# Side-chain edits in a nanobody designed against a DUF6894 family protein

Target, a DUF6894 family protein from Mesorhizobium: MPRFFFDLADDGEIHPDTEGVDLPTLESVENEATRALLEIVKDQKSHGFREVAFRVRDQASQLFVVKVTFELSREVRDG

Starting nanobody (the binder), numbered sequentially along the chain: QVQLQESGGGLVQAGGSLRLSCAASGRTPSSFYIGWFRQAPGTEREFVAAISRSDGSTYYADSVKGRFTISIDKAKNTVYLQMNSLKPEDTAVYYCAAGFSFRRDYLIRYWGQGTQVTVSS

Predicted complex (target, then binder):
């Protein structure tokens, strides 16, 4: 079964995945990376703006990037 | 790059206490959780406790609630696990871990080498 590595980019820093996960198809890798990235954003405190990405690779090359951008903008109220 | 160094393990009698320390070196993102997992022989590694670096929220496995307390000294970049009312079933190798979530093992980015805790009756 192929092994894929989910390197995380957060606030300009790359945090390498040295362990990886075995998944059967590229479609399953895309789905897993998307689910995991959304879970990271859901579990974190809202900060008004947050951008995180998985840079997914196998042992040979980078395959794709999935990115979530969260933004909370508040309307200013005259008070 | 983050390096994790555990200390504080040892042999203790049931009902006793130990405090584990995990010193983190390098830049640790504010979005990280730092926490503890344990593994006894013949079992899978299990979650024990975690603390969020962003807001200090704490999370515990049901088996340790009320007995273990996780805390962080941000100035020393060190996480502590105070283990009280220890039981023989708490015997395990305890691993410090740091990552973006404790829900999935592959979201943990850094592991310590482990420290043995042995609780005798």
């Amino acid at each position: 079964m192929p092994r894929f590595f989910f390197d995380l980019a957060d606030d300009g820093e790359i945090h390498p995945d040295t362990e990886g996960v075995d998944l059967p198809t590229l479609e399953s890798v895309e789905n897993e990376a998307t689910r995991a990235l959304l879970e990271i954003v859901k579990d974190q405190k809202s900060h008004g703006f947050r951008e995180v990405a998985f840079r997914v690779r196998d042992q040979a090359s980078q395959l794709f990037v999935v990115k979530v951008t969260f933004e909370l903008s508040r309307e200013v109220r005259d008070g | 790059q983050v390096q994790l160094q555990e200390s504080g393990g040892g042999l203790v009698q049931a009902g006793g206490s130990l405090r584990l320390s995990c010193a983190a070196s390098g830049r640790t993102p504010s979005s990280f959780y730092i926490g503890w997992f344990r593994q006894a022989p013949g079992t899978e590694r299990e979650f024990v406790a975690a603390i969020s670096r962003s807001d200090g929220s704490t999370y515990y496995a049901d088996s340790v609630k009320g007995r273990f307390t996780i805390s962080i000294d941000k100035a020393k970049n060190t996480v502590y696990l105070q283990m009280n009312s220890l039981k023989p079933e708490d015997t395990a190798v305890y691993y410090c871990a740091a990552g973006f979530s404790f829900r999935r093992d592959y979201l943990i980015r850094y592991w310590g080498q482990g420290t043995q805790v042995t609780v005798s009756s």

All structures and outcomes below are computed predictions, with no affinity measurements behind them.

Round 1. P29K ranked better than the starting design. The binder's CDR1 proline had rested against H15 on a target strand, whereas the lysine only grazed target D10 and E13, and binder R27 settled against target E13. A positive charge may have suited these acidic neighbours, although the lysine formed no salt bridge. This design became the running best.

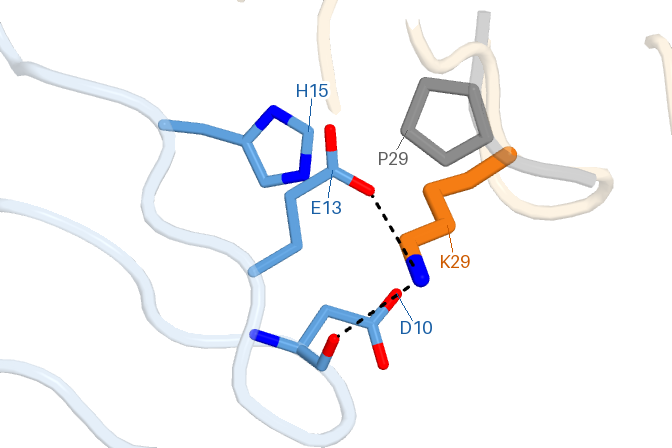
P29K near target D10, E13 and H15, with the old side chain in gray, the new one in orange and target residues in blue. Each close-up shows one of several predicted models, with close polar atoms joined by dashes; the text follows the consensus of the predictions, so the two can differ.

Round 2. S31Y+F32Y raised the predicted affinity further. In CDR1, S31 had been marginal and Y31 found no lasting partner. Binder position 32 changed more: the phenylalanine had leaned on target H15, but the tyrosine lay against target L8, I40 and Q44 and hydrogen-bonded to D10 and R50. A ring with a hydroxyl plausibly suited this meeting of nonpolar and charged surfaces, though the two edits were not tested separately. Binder R27 also gained a salt bridge to target E13, and both edits were carried forward.

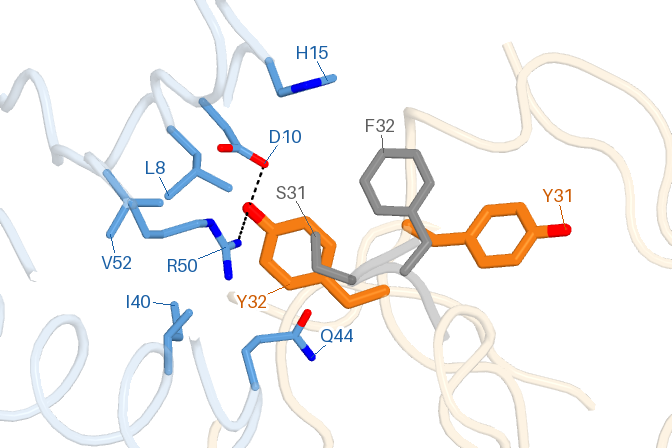
S31Y+F32Y with target L8, D10, H15, I40, Q44 and R50.

Round 3. R104Y ranked worse than the running best and was dropped. The CDR3 arginine had lain along the target helix at E32 and A36, forming salt bridges to E32 and E39. Tyrosine touched target A36 and E39 but could replace neither bridge, suggesting that this acidic face needed charge as well as bulk.

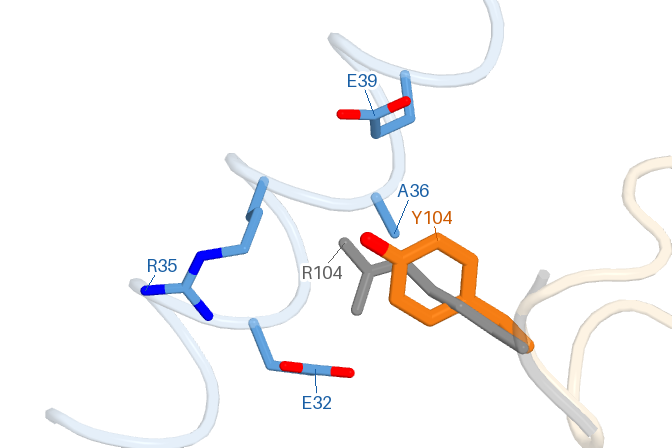
R104Y with target E32, R35, A36 and E39.

Round 4. F100G was predicted to be strongly deleterious and was rejected. The binder's CDR3 phenylalanine had covered L8 and H15 on the target strands, and with glycine the complex could not be modelled reliably. Removing the ring probably cost a central nonpolar contact and may also have loosened the loop.

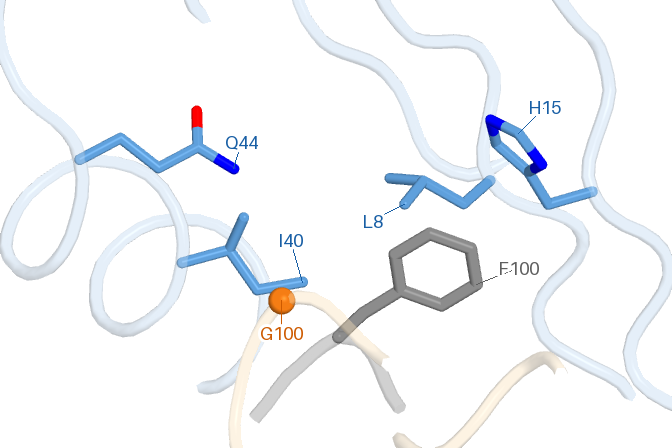
F100G with target L8, H15, I40 and Q44.

Round 5. L107A lowered the predicted affinity, so leucine stayed. This CDR3 residue had reached both I40 on the target helix and F54 on a target strand, while alanine made no consistent contact. A methyl group was apparently too short to fill the hydrophobic space between them.

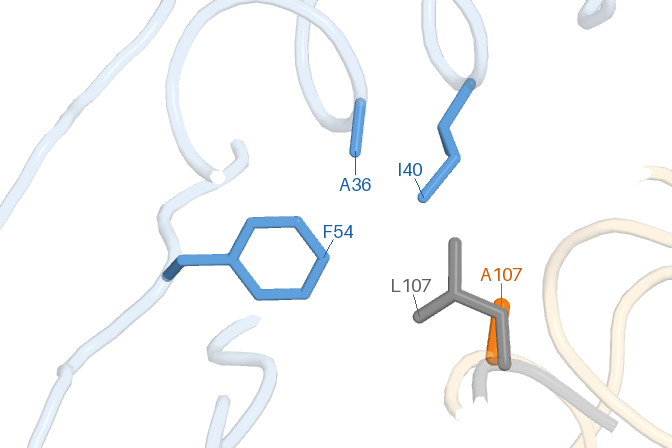
L107A with target A36, I40 and F54.

Round 6. S52D+S101G ranked lower than the running best, and neither edit was kept. In CDR2, serine and aspartate alike only brushed target Q44. In CDR3, glycine gave up the serine's faint contact with target E39 and I40. Binder K29 gained a salt bridge to target D11, but binder Y32 came away from target L8. That loss may have mattered, although it could not be assigned to either edit.

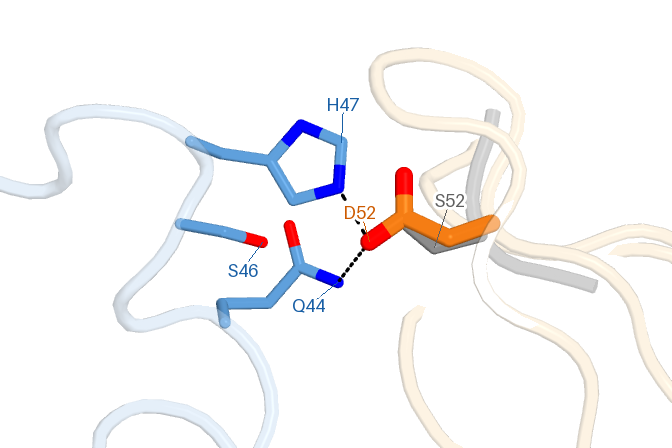
S52D with target Q44, S46 and H47.

Round 7. S101K+Y106N ranked far worse and was discarded. Both positions lay in CDR3, where S101 had skirted target E39 and I40, and Y106 had rested on target F6, V21 and E32 while hydrogen-bonding to E32. The edited binder could not be placed with confidence. Loss of the aromatic ring, crowding by the long lysine, or both could have been responsible.

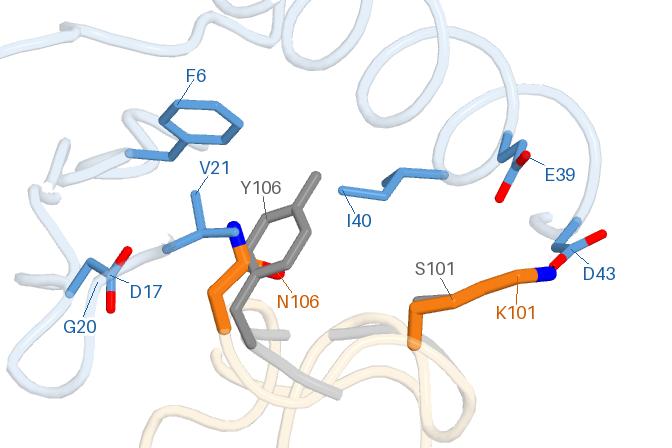
S101K+Y106N with target F6, D17, V21, E39, I40 and D43.

Round 8. Y106H ranked far better and became the running best. The histidine kept the tyrosine's contacts with target F6, V21 and E32, including the hydrogen bond to E32. The gains lay nearby, as binder S101 hydrogen-bonded to target E39 and binder R104 lay more closely against target R35 and E39. Binder Y33 and R109 each lost a hydrogen bond to the target backbone. The smaller polar ring may have let CDR3 sit more snugly on the helix, though the contacts did not fully explain so large a gain.

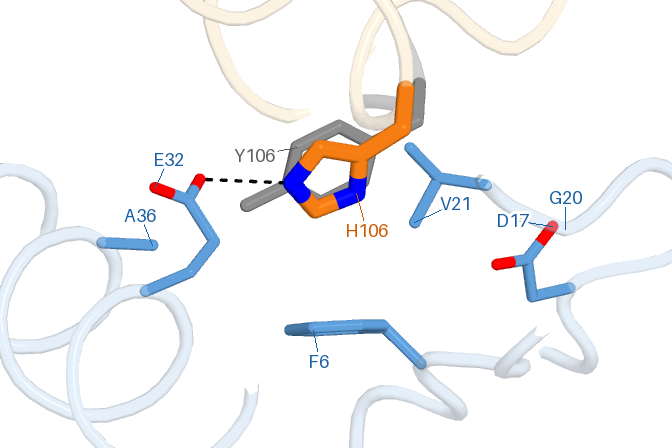
Y106H with target F6, D17, V21, E32 and A36.

Round 9. With R109V, predicted affinity was much lower, and the edit was not retained. The CDR3 arginine had hydrogen-bonded to the backbone of target F6 and lain against D17 in a target loop, forming a salt bridge with it. Valine, short and uncharged, held none of these contacts, which probably accounted for the fall. Binder Y32 also lost its hydrogen bond to target R50.

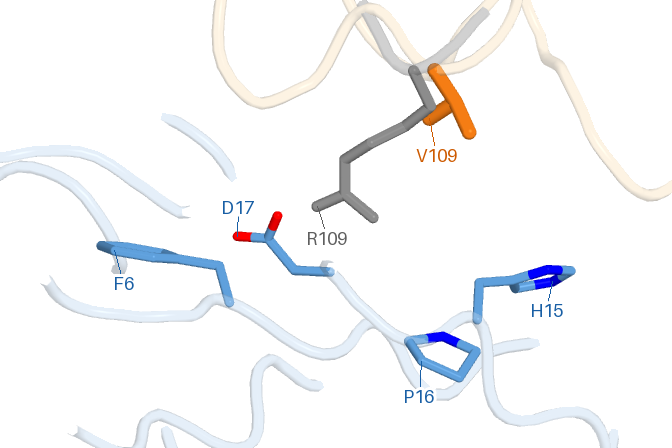
R109V with target F6, H15, P16 and D17.

Round 10. F100S also ranked far below the running best and was rejected. Where the binder's phenylalanine had pressed against target L8 and H15, serine made only glancing contact with L8 and I40, and binder Y32 lost its bond to target R50. Together with the glycine variant, this suggested that a small residue left too much nonpolar surface uncovered.

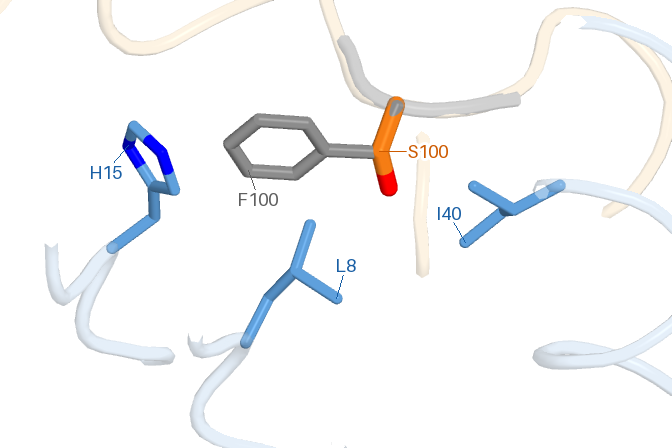
F100S with target L8, H15 and I40.

Round 11. Y33F was predicted to be neutral, and the running best was unchanged. The CDR1 tyrosine had been only loosely in touch with target D43 and Q44, and phenylalanine had no stable partner. Binder R103 and R104 lost contacts with target E39 without evident cost. The hydroxyl appeared dispensable in this pose.

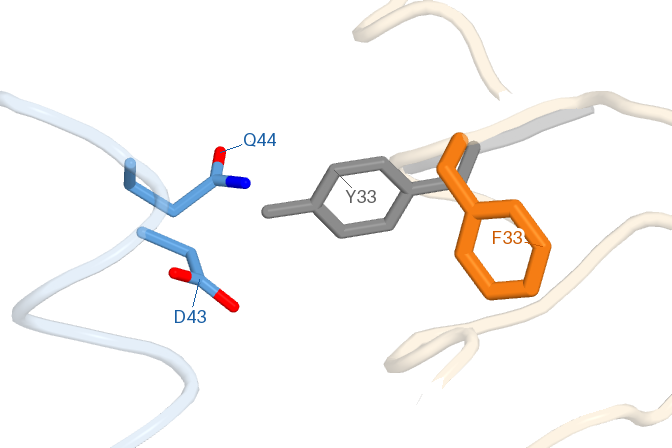
Y33F with target D43 and Q44.

Round 12. F100Y ranked worse, so the binder kept its phenylalanine. Tyrosine preserved the contacts with target L8 and H15 and added a hydrogen bond to H15, so the contacts alone did not explain the result. One possibility was that the hydroxyl cost more to bury than its bond repaid. The penalty was milder than for glycine or serine, consistent with the ring doing most of the work.

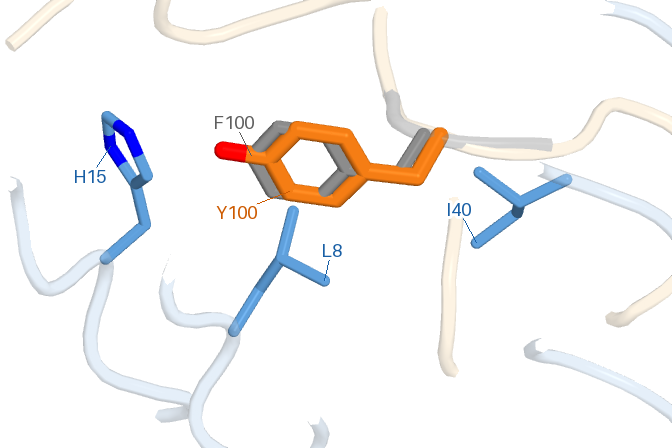
F100Y with target L8, H15 and I40.

Round 13. S101D+R109M was predicted to be deleterious and was set aside. Binder S101 had hydrogen-bonded to target E39, whereas aspartate touched target I40 and brought a negative charge close to that glutamate. Methionine only grazed target P16, giving up the arginine's bonds to the target F6 backbone and D17. Binder H106 also traded its hydrogen bond to target E32 for one to D17. Charge repulsion and the lost salt bridge were both plausible causes, but their shares could not be separated.

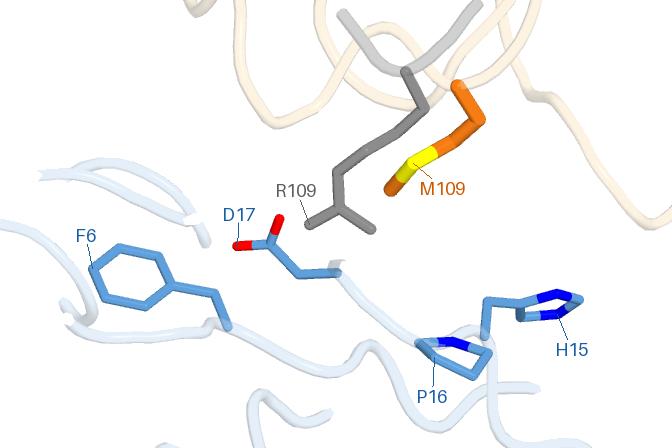
R109M with target F6, H15, P16 and D17.

Round 14. Y32L gave a lower predicted affinity and was dropped. The CDR1 tyrosine had contacted target L8, I40 and Q44 and hydrogen-bonded to D10 and R50, while leucine touched only target D43. New contacts from binder Y33 and F100 did not make up the difference. The site appeared to reward the reach and polar tip of tyrosine over hydrophobicity alone.

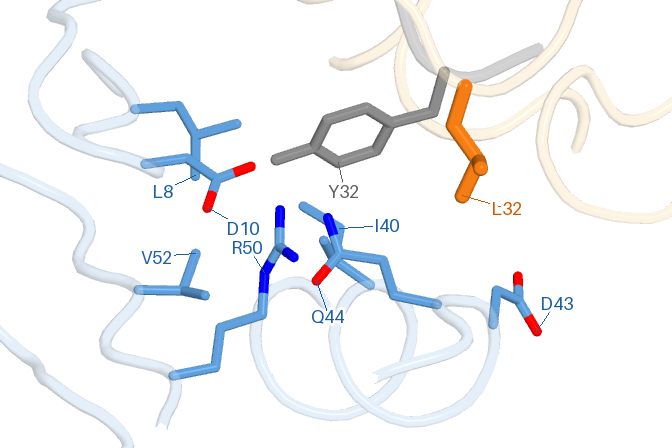
Y32L with target L8, D10, I40, D43, Q44 and R50.

Round 15. D55E was predicted to be beneficial and was carried forward. The CDR2 aspartate had only just reached K45 in a target loop. Glutamate, one methylene longer, lay against target Q44 and K45, hydrogen-bonded to the K45 backbone and formed a salt bridge with target R50. The pose also shifted: binder residues 29 to 31 gained hydrogen bonds to target H15 and P16, while binder R27 lost its bridge to target E13 and binder Y32 its contacts with D10 and Q44 in part. The extra reach probably helped, although the gain may also have reflected this rearrangement.

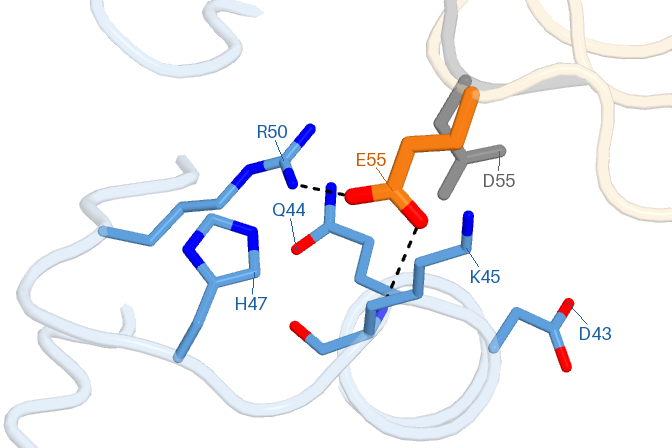
D55E with target D43, Q44, K45, H47 and R50, the old binder laid onto the new pose.

Round 16. F102I ranked far lower than the running best and was rejected. The CDR3 phenylalanine had made only slight contact with target D43, and isoleucine made none that persisted. Binder Y59 in CDR2 also lost its contact and backbone hydrogen bond with target D43. Direct contacts explained little of so large a drop, and the ring may instead have supported the binder's own loops.

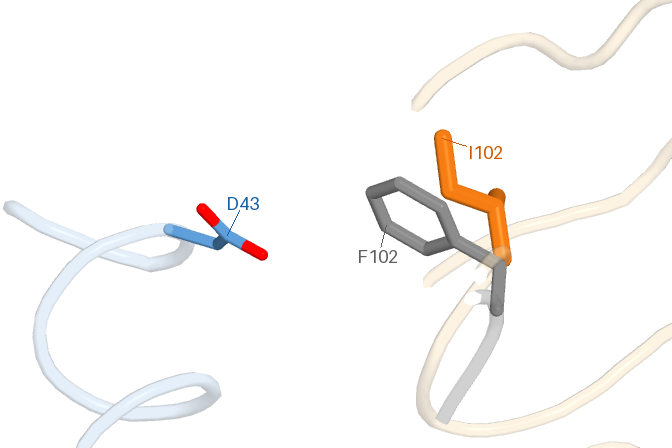
F102I with target D43.

Round 17. L107I was predicted to be strongly deleterious and was not kept. In the running best, this CDR3 leucine lay against target F6 and A36, whereas isoleucine met target A36, I40 and F54. The pose shifted, restoring earlier contacts of binder R27 and Y32 but breaking the hydrogen bonds from binder residues 29 to 31 to target H15 and P16. Since the two side chains were equal in size, branching nearer the backbone may have changed how the loop seated.

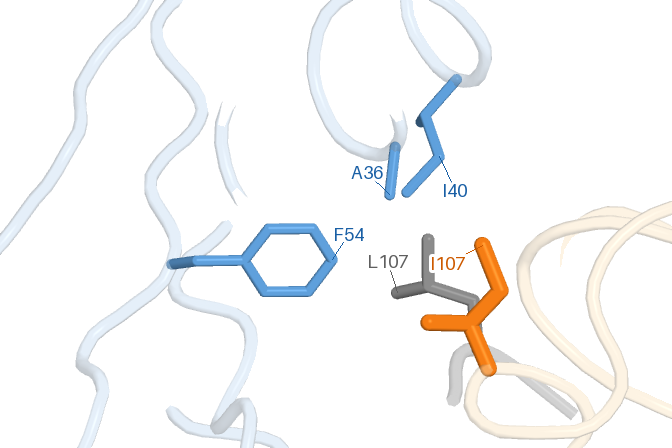
L107I with target A36, I40 and F54, the old binder laid onto the new pose.

Round 18. S101R ranked far worse, leaving the running best in place. The CDR3 serine had sat lightly beside target E39, and with arginine no dependable model of the complex emerged. Although the charge complemented the glutamate, the long side chain probably lacked room. This also fitted the earlier result with lysine, which had been paired with another edit.

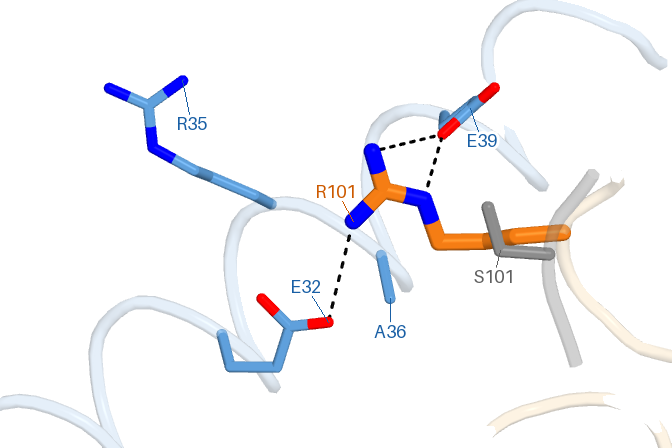
S101R with target E32, R35, A36 and E39.

The best design overall came from round 15 and carried P29K+S31Y+F32Y+Y106H+D55E. It ranked far better than the starting design, and its interface was predicted with confidence.

Final sequence: QVQLQESGGGLVQAGGSLRLSCAASGRTKSYYYIGWFRQAPGTEREFVAAISRSEGSTYYADSVKGRFTISIDKAKNTVYLQMNSLKPEDTAVYYCAAGFSFRRDHLIRYWGQGTQVTVSS

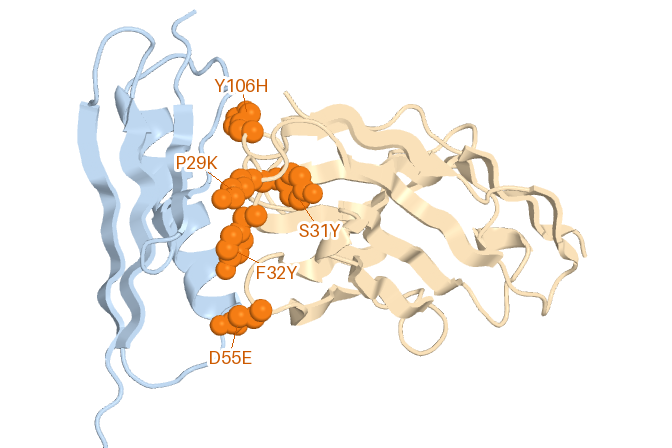
The whole final complex, with the target in pale blue, the binder in pale orange and side chains that differ from the start as orange spheres.

The predictions favored a binder that covered the nonpolar surface between the target's strands and helix and paired with the charges around it. The central contacts came from phenylalanine at binder position 100, over target L8, H15 and F54, leucine at 107, against target F6 and A36, and tyrosine at 32, beside target L8 and I40. Histidine was preferred to tyrosine at binder position 106, near target V21 and E32. Around this core, the models favored arginine at 104 for target E32 and E39, arginine at 109 for target D17, and glutamate at 55 for target K45 and R50. Lysine at 29 outranked proline, while position 33 tolerated either tyrosine or phenylalanine.

The predictions argued against shrinking binder residues 100 or 107, replacing Y32 with leucine, or removing the charge at 104 or 109. Even the conservative edits F100Y and L107I ranked lower. Positions with little direct contact were not necessarily free to change: the models favored keeping the ring at 102 and a small serine at 101, where long basic side chains were especially to be avoided.